Variants of a nanobody against a DUF211 domain-containing protein

Our target is a DUF211 domain-containing protein from Thermoprotei.

Target sequence: MKVAVVRVVFDVLKPRELDSTDLARSLCELNGVSLVNIVVREVDVRTETIRLIVEGADVDIDDVLDKLDEMGCAVRSIDSVTAKRQGEQQ

Starting nanobody, numbered sequentially rather than by an antibody scheme: QWQLVESGGGLVQAGGSLRLSCTASGFIRKNYVMGWYRQTAGNEREWVAFILSRGIPGYADSVKGRFTISRDNAKNTVYLQMNSLKPEDTAVYYCAAGERANSLIVVSDETYWGQGTPVTVSS

Every structure and binding effect here is a computed prediction, and none is an experimental finding.

We begin with two edits to the binder, L to E at position 52 and N to T at position 102. Predicted binding is far weaker, and the variant cannot be placed reliably on the target. In the starting design, L52 in CDR2 grazes target L65, while N102 in CDR3 hydrogen-bonds to the backbone of target V59 and I61. A charge beside a leucine may be costly, and threonine may not reach that backbone. The start remains the running best.

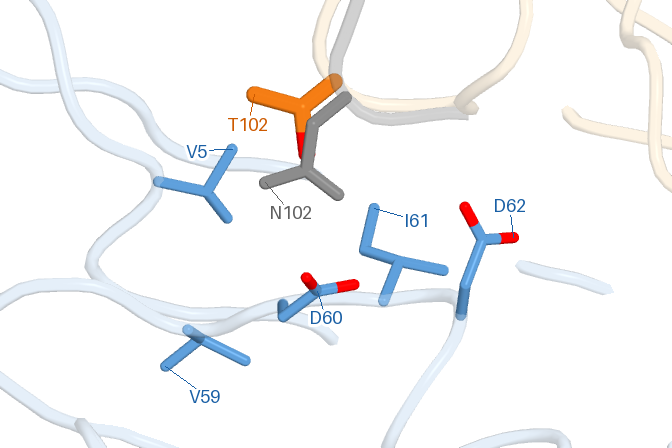
N to T at position 102 near target V59, D60 and I61, with the old side chain gray, the new one orange and target residues blue. The close-ups each come from a single predicted structure, whose polar contacts are dashed; the discussion ignores those that don't recur across predictions.

Next come G to A at position 58 and Y to E at position 59, both in CDR2. The modelled interface improves. Glycine hardly reaches target I78, but alanine rests against it, while position 59 only brushes I78 before and after. The added methyl is the likelier explanation, though the pair does not isolate it. Both edits enter the running best.

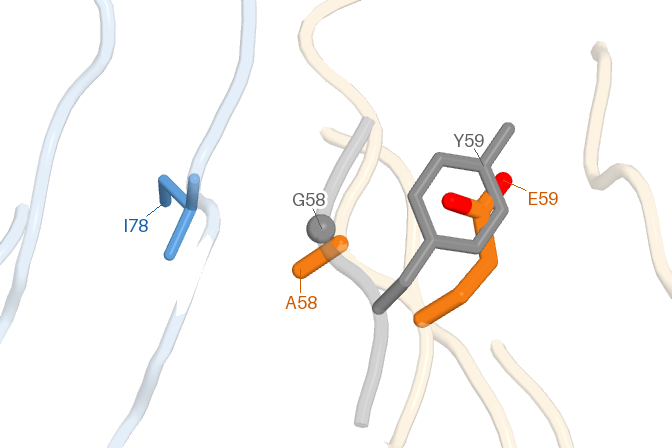
G to A at position 58 and Y to E at position 59, beside target I78.

On that background we try F to Y at position 50 and L to E at position 52. The modelled interface deteriorates sharply, leaving no dependable pose. These CDR2 positions face greasy target residues, with F50 lying against I78 and L52 skimming L65. Adding a hydroxyl and a carboxylate there plausibly costs hydration without offering a partner in return.

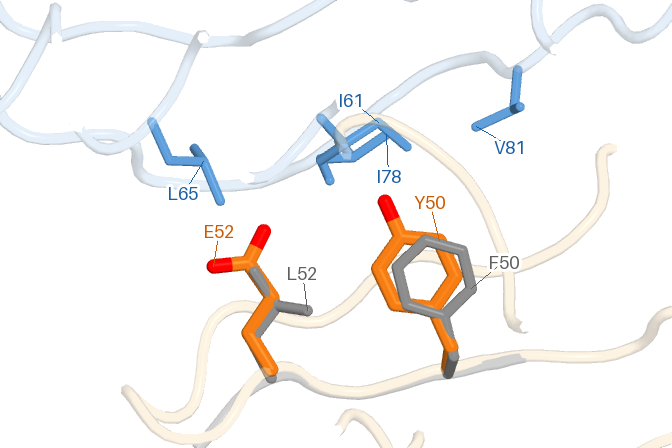
F to Y at position 50 and L to E at position 52, overlaid on the earlier pose near target L65 and I78.

Now take A to I at position 58 with V to G at position 107. Predicted binding is stronger. Isoleucine keeps the contact with target I78 and offers more hydrophobic surface, which may explain the gain, since position 107 in CDR3 has no lasting contact either way. Elsewhere, binder N102 settles against target D60, while binder F50 leaves target I78 and binder P57 loses its contact with target S77 and its backbone hydrogen bond to I78. We carry both edits forward.

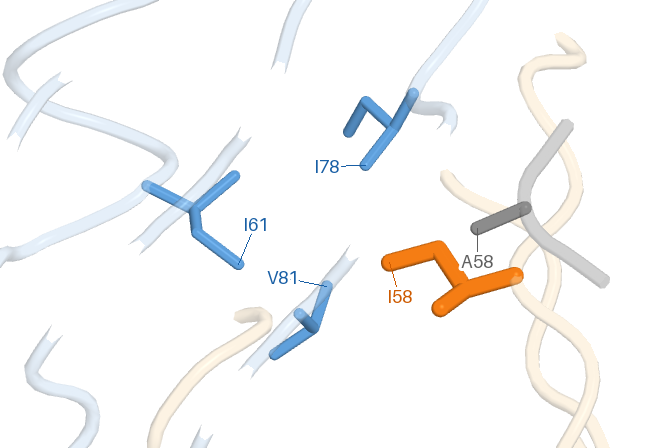
A to I at position 58, with target I61, I78 and V81.

In CDR3, the next design has A to Y at position 101 and N to V at position 102. Predicted binding is much weaker, and no trustworthy pose emerges. In the running best, A101 sits against target I61 and hydrogen-bonds through its backbone to target D62. Tyrosine may be too bulky there, and valine's side chain cannot make asparagine's hydrogen bonds to the target backbone.

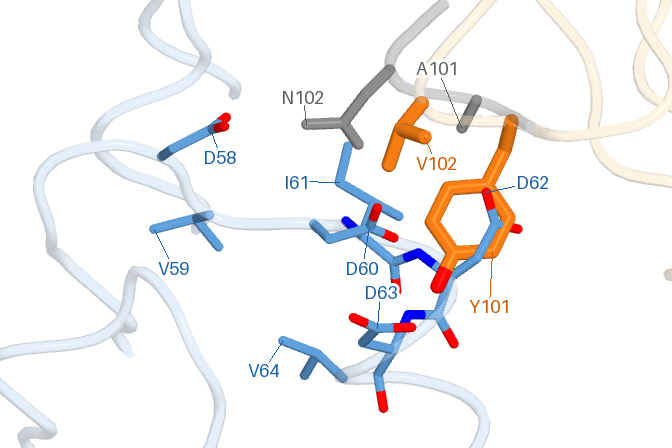
A to Y at position 101 and N to V at position 102, overlaid on the earlier pose near target V59, I61 and D62.

With I to Y at position 56 and I to M at position 105, the modelled interface deteriorates badly. Binder I56 in CDR2 lies across target V75, S77 and I78, and binder I105 in CDR3 meets target V81. The variant's placement is uncertain, so we can only infer that a broad ring or a long flexible chain fits these strands less well.

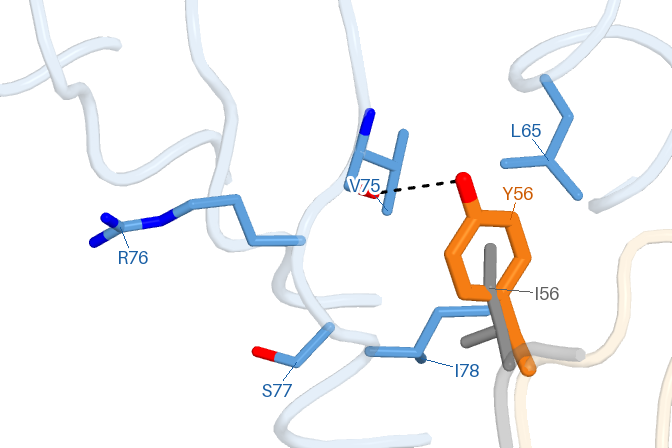
I to Y at position 56, with target V75, S77 and I78.

What about R to A at position 100 with I to V at position 105? Predicted binding is far weaker. Binder R100 forms salt bridges with target D60 and D63 and leans on D62, whereas alanine merely grazes D62. Valine still meets target V81, and binder P57 regains its earlier contacts, so the likelier cause is the loss of positive charge at this acidic patch.

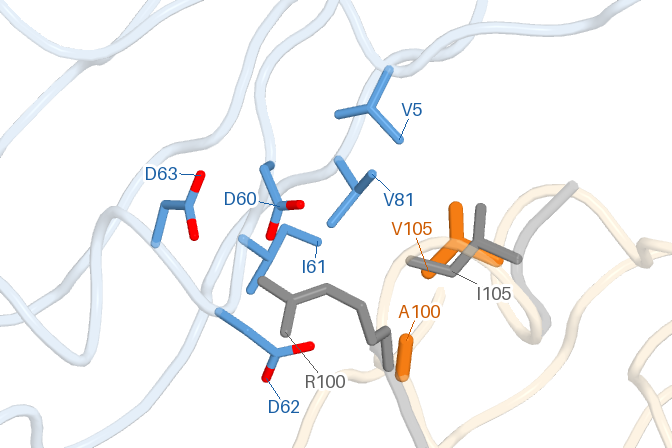
R to A at position 100 and I to V at position 105, with target D60, D62, D63 and V81.

We move to R to L at position 54 and R to Y at position 100. The modelled interface deteriorates greatly, with no reliable pose to inspect. In the running best, R54 in CDR2 pairs with target D66, lies against target L65 and hydrogen-bonds to its backbone. Replacing both arginines removes the partners of target D60, D63 and D66, which probably explains the result.

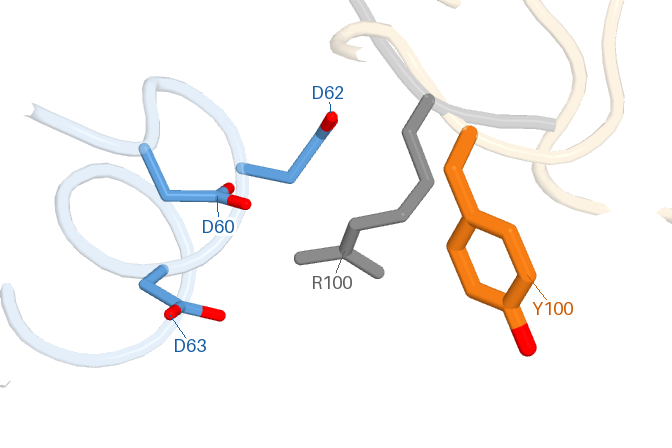
R to Y at position 100, overlaid on the earlier pose near target D60, D62 and D63.

Then come I to A at position 58 and E to Y at position 59, and predicted binding is weaker. Alanine still touches target I78, and tyrosine brushes it where glutamate has no steady contact. Binder W47, F50 and P57 even gain contacts, with target V81, I78 and S77 respectively. The contacts alone don't explain the decline, though the smaller side chain at 58 may contribute. The running best keeps I58 and E59.

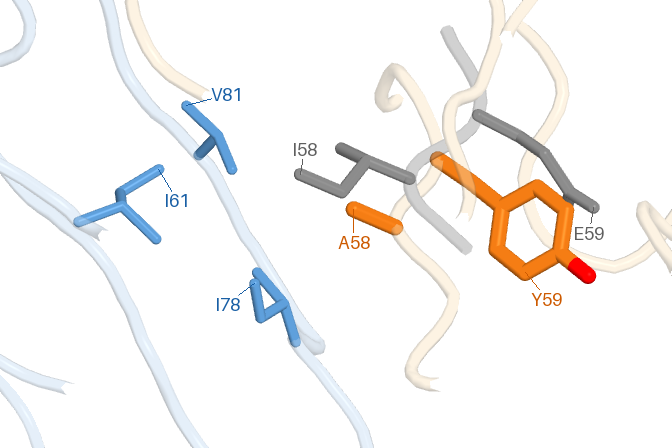
I to A at position 58 and E to Y at position 59, with target I61, I78 and V81.

Our next design combines R to F at position 29 with I to L at position 105. The modelled interface improves. Position 29 in CDR1 has no steady target contact before or after, and leucine meets target V81 just as isoleucine does. A salt bridge also appears between binder E44, in the framework, and target R85. That bridge or leucine's shape may help, but neither edit can take sole credit. Both join the running best.

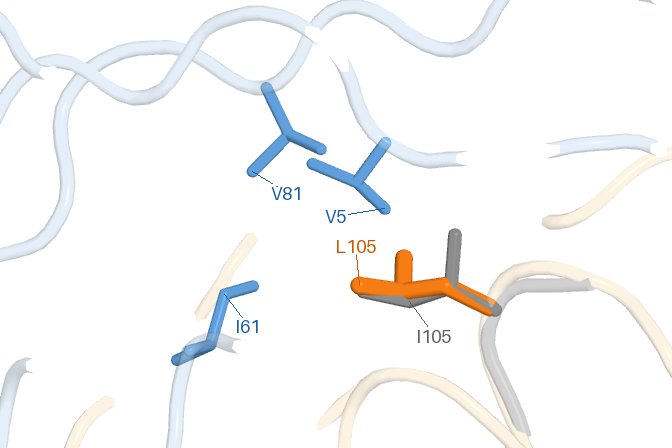
I to L at position 105, with target V5, I61 and V81.

From there we try L to K at position 52 and N to G at position 102. Predicted binding is much weaker, and the pose shifts. Lysine forms a salt bridge with target D66, but binder R54 loses both D66 and target L65, and binder E44 parts from target R85. Glycine makes a backbone hydrogen bond to target D62 in place of asparagine's bonds to V59 and I61. The new contacts apparently don't repay those displaced.

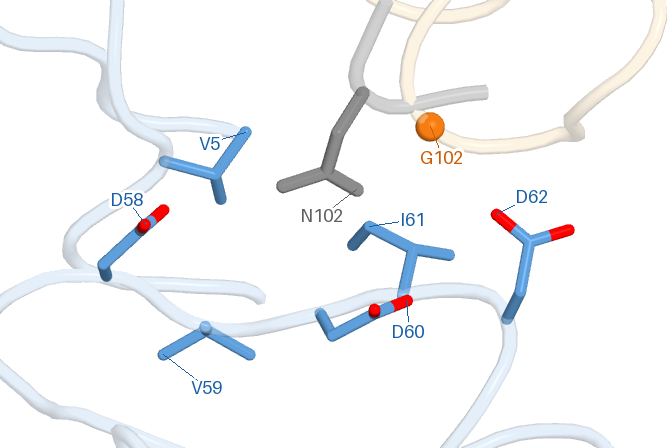
N to G at position 102, with target V59, I61 and D62.

Consider R to N at position 54 with P to R at position 57. The modelled interface deteriorates steeply. Short, neutral asparagine keeps none of R54's hold on target L65 and D66, and the new arginine only skims target I78, as proline does. The loop's net charge is unchanged, which suggests that where the charge sits matters.

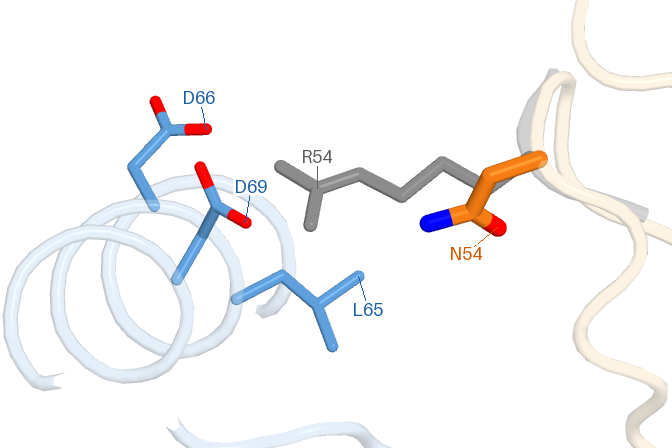
R to N at position 54, with target L65, D66 and D69.

For I to L at position 58 with N to M at position 102, predicted binding is far weaker. Leucine touches target I78 and V81, as isoleucine does in the running best. Methionine lies against target V5, D60 and I61 and makes a backbone hydrogen bond to D62, and binder R100 gains a salt bridge with D62. But asparagine's bonds to the target backbone vanish, and binder A101 leaves target I61. Extra packing seems a poor substitute for those hydrogen bonds.

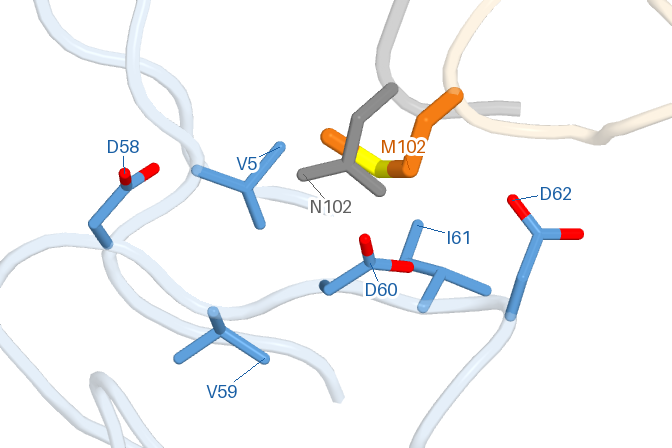
N to M at position 102, with target V5, V59, D60 and I61.

Next we have I to T at position 56 and I to T at position 58. The modelled interface deteriorates severely, and the binder finds no convincing placement. Together these isoleucines cover target V75, S77, I78 and V81. Threonine keeps their branching but is smaller and polar, so it probably covers this largely hydrophobic surface poorly.

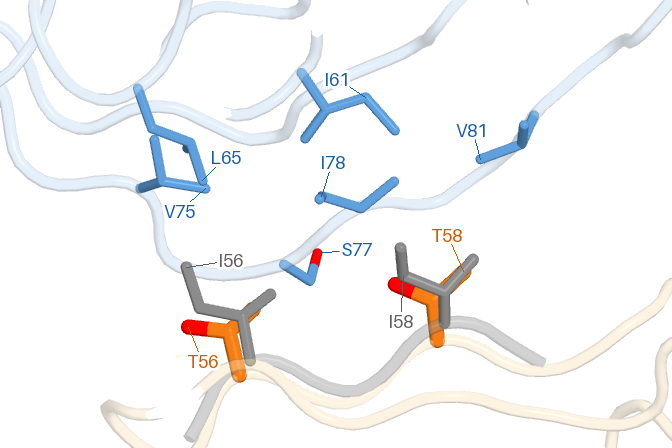
I to T at positions 56 and 58, overlaid on the earlier pose near target V75, S77, I78 and V81.

Another design pairs R to K at position 54 with I to Y at position 56. Predicted binding is much weaker. Lysine keeps the charge yet only grazes target D66 and D69, and binder E44 loses target R85. Tyrosine does find contacts, lying against target L65, V75 and I78 and hydrogen-bonding to the V75 backbone. Arginine's guanidinium may offer more than charge, although tyrosine could share the blame.

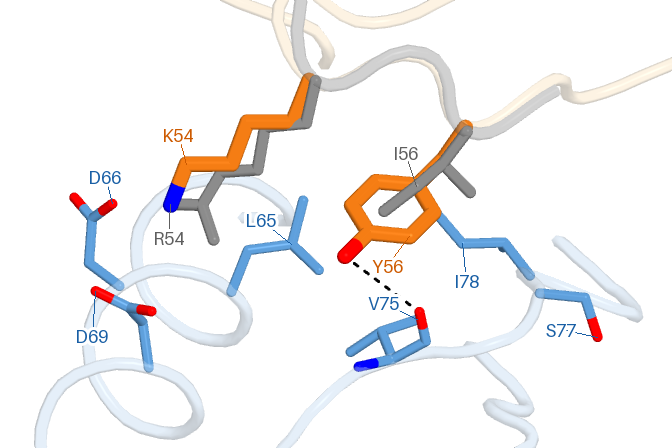
R to K at position 54 and I to Y at position 56, with target L65, D66, V75 and I78.

With R to I at position 54 and I to S at position 58, the modelled interface deteriorates markedly. Isoleucine at 54 makes no lasting contact, leaving target D66 without its arginine. Serine touches target I78 and hydrogen-bonds to its backbone, but misses V81. Binder F50 gains I78 as binder I56 loses it, and binder R100 adds a bridge to target D62. These gains appear too small to offset the losses.

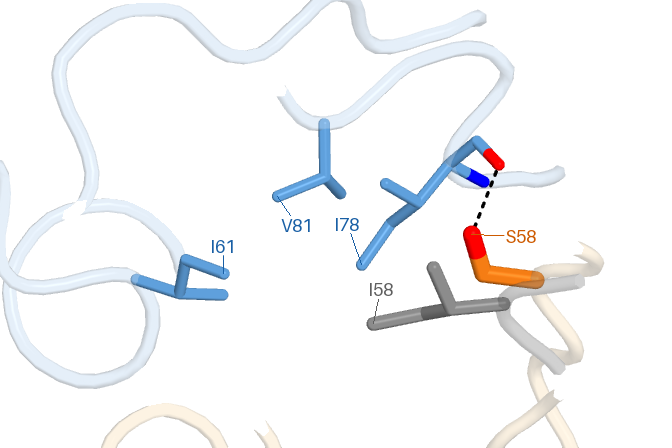
I to S at position 58, with target I61, I78 and V81.

Now take L to I at position 52 and L to D at position 105. Predicted binding is far weaker, with no dependable pose. Binder L52 only brushes target I61, L65 and I78, while binder L105 rests on target V81. Putting a carboxylate against that valine is the more obvious liability, though altered branching at 52 may also matter.

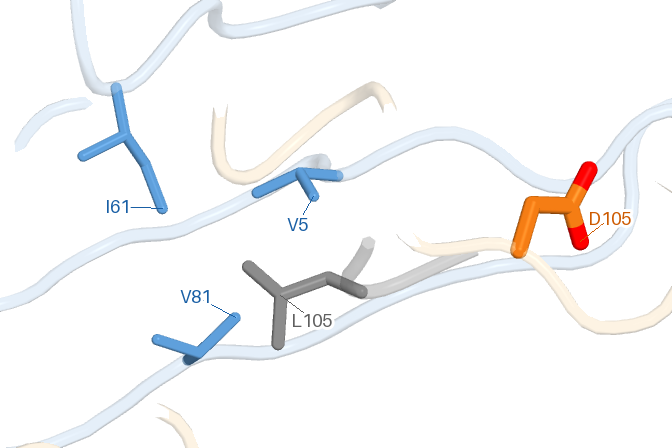
L to D at position 105, overlaid on the earlier pose near target V5, I61 and V81.

The best design overall is therefore the one carrying F29, I58, E59, L105 and G107. Its predicted binding is far stronger than the start's, and its interface is modelled with moderate confidence.

Its sequence is: QWQLVESGGGLVQAGGSLRLSCTASGFIFKNYVMGWYRQTAGNEREWVAFILSRGIPIEADSVKGRFTISRDNAKNTVYLQMNSLKPEDTAVYYCAAGERANSLLVGSDETYWGQGTPVTVSS

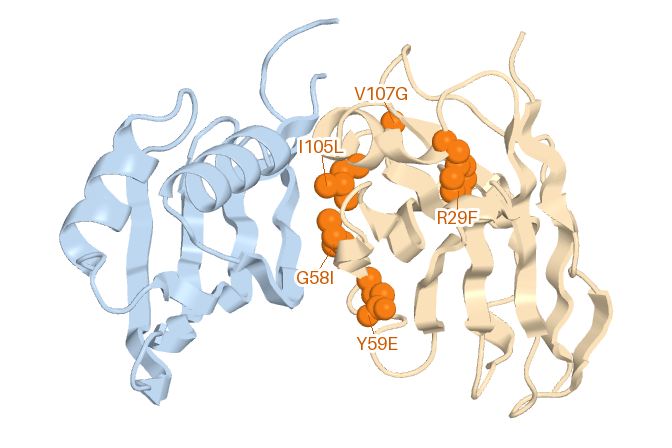
The whole final complex, with the target pale blue, the binder pale orange and side chains that differ from the start as orange spheres.

So what does this target want from a binder? The predictions favor arginines facing its acidic residues, with binder R54 at target D66 and binder R100 at target D60 and D63. They favor a small residue at binder position 101, against target I61, and asparagine at 102 to hydrogen-bond to the backbone of target V59 and I61.

Along the target's strands they favor aliphatic side chains: binder I56 over V75, S77 and I78, binder I58 over I78 and V81, binder L105 on V81 and binder V106 on V3. The framework adds polar contacts, from E44 to target R85 and from K64 to the backbone of target D79.

The predictions argue against replacing either arginine or the binder's N102, against charge at binder positions 52 or 105, against tyrosine at 56 or 101, and against small polar residues at 56 or 58. Because every edit here comes in a pair, each of these preferences remains an inference about the individual position.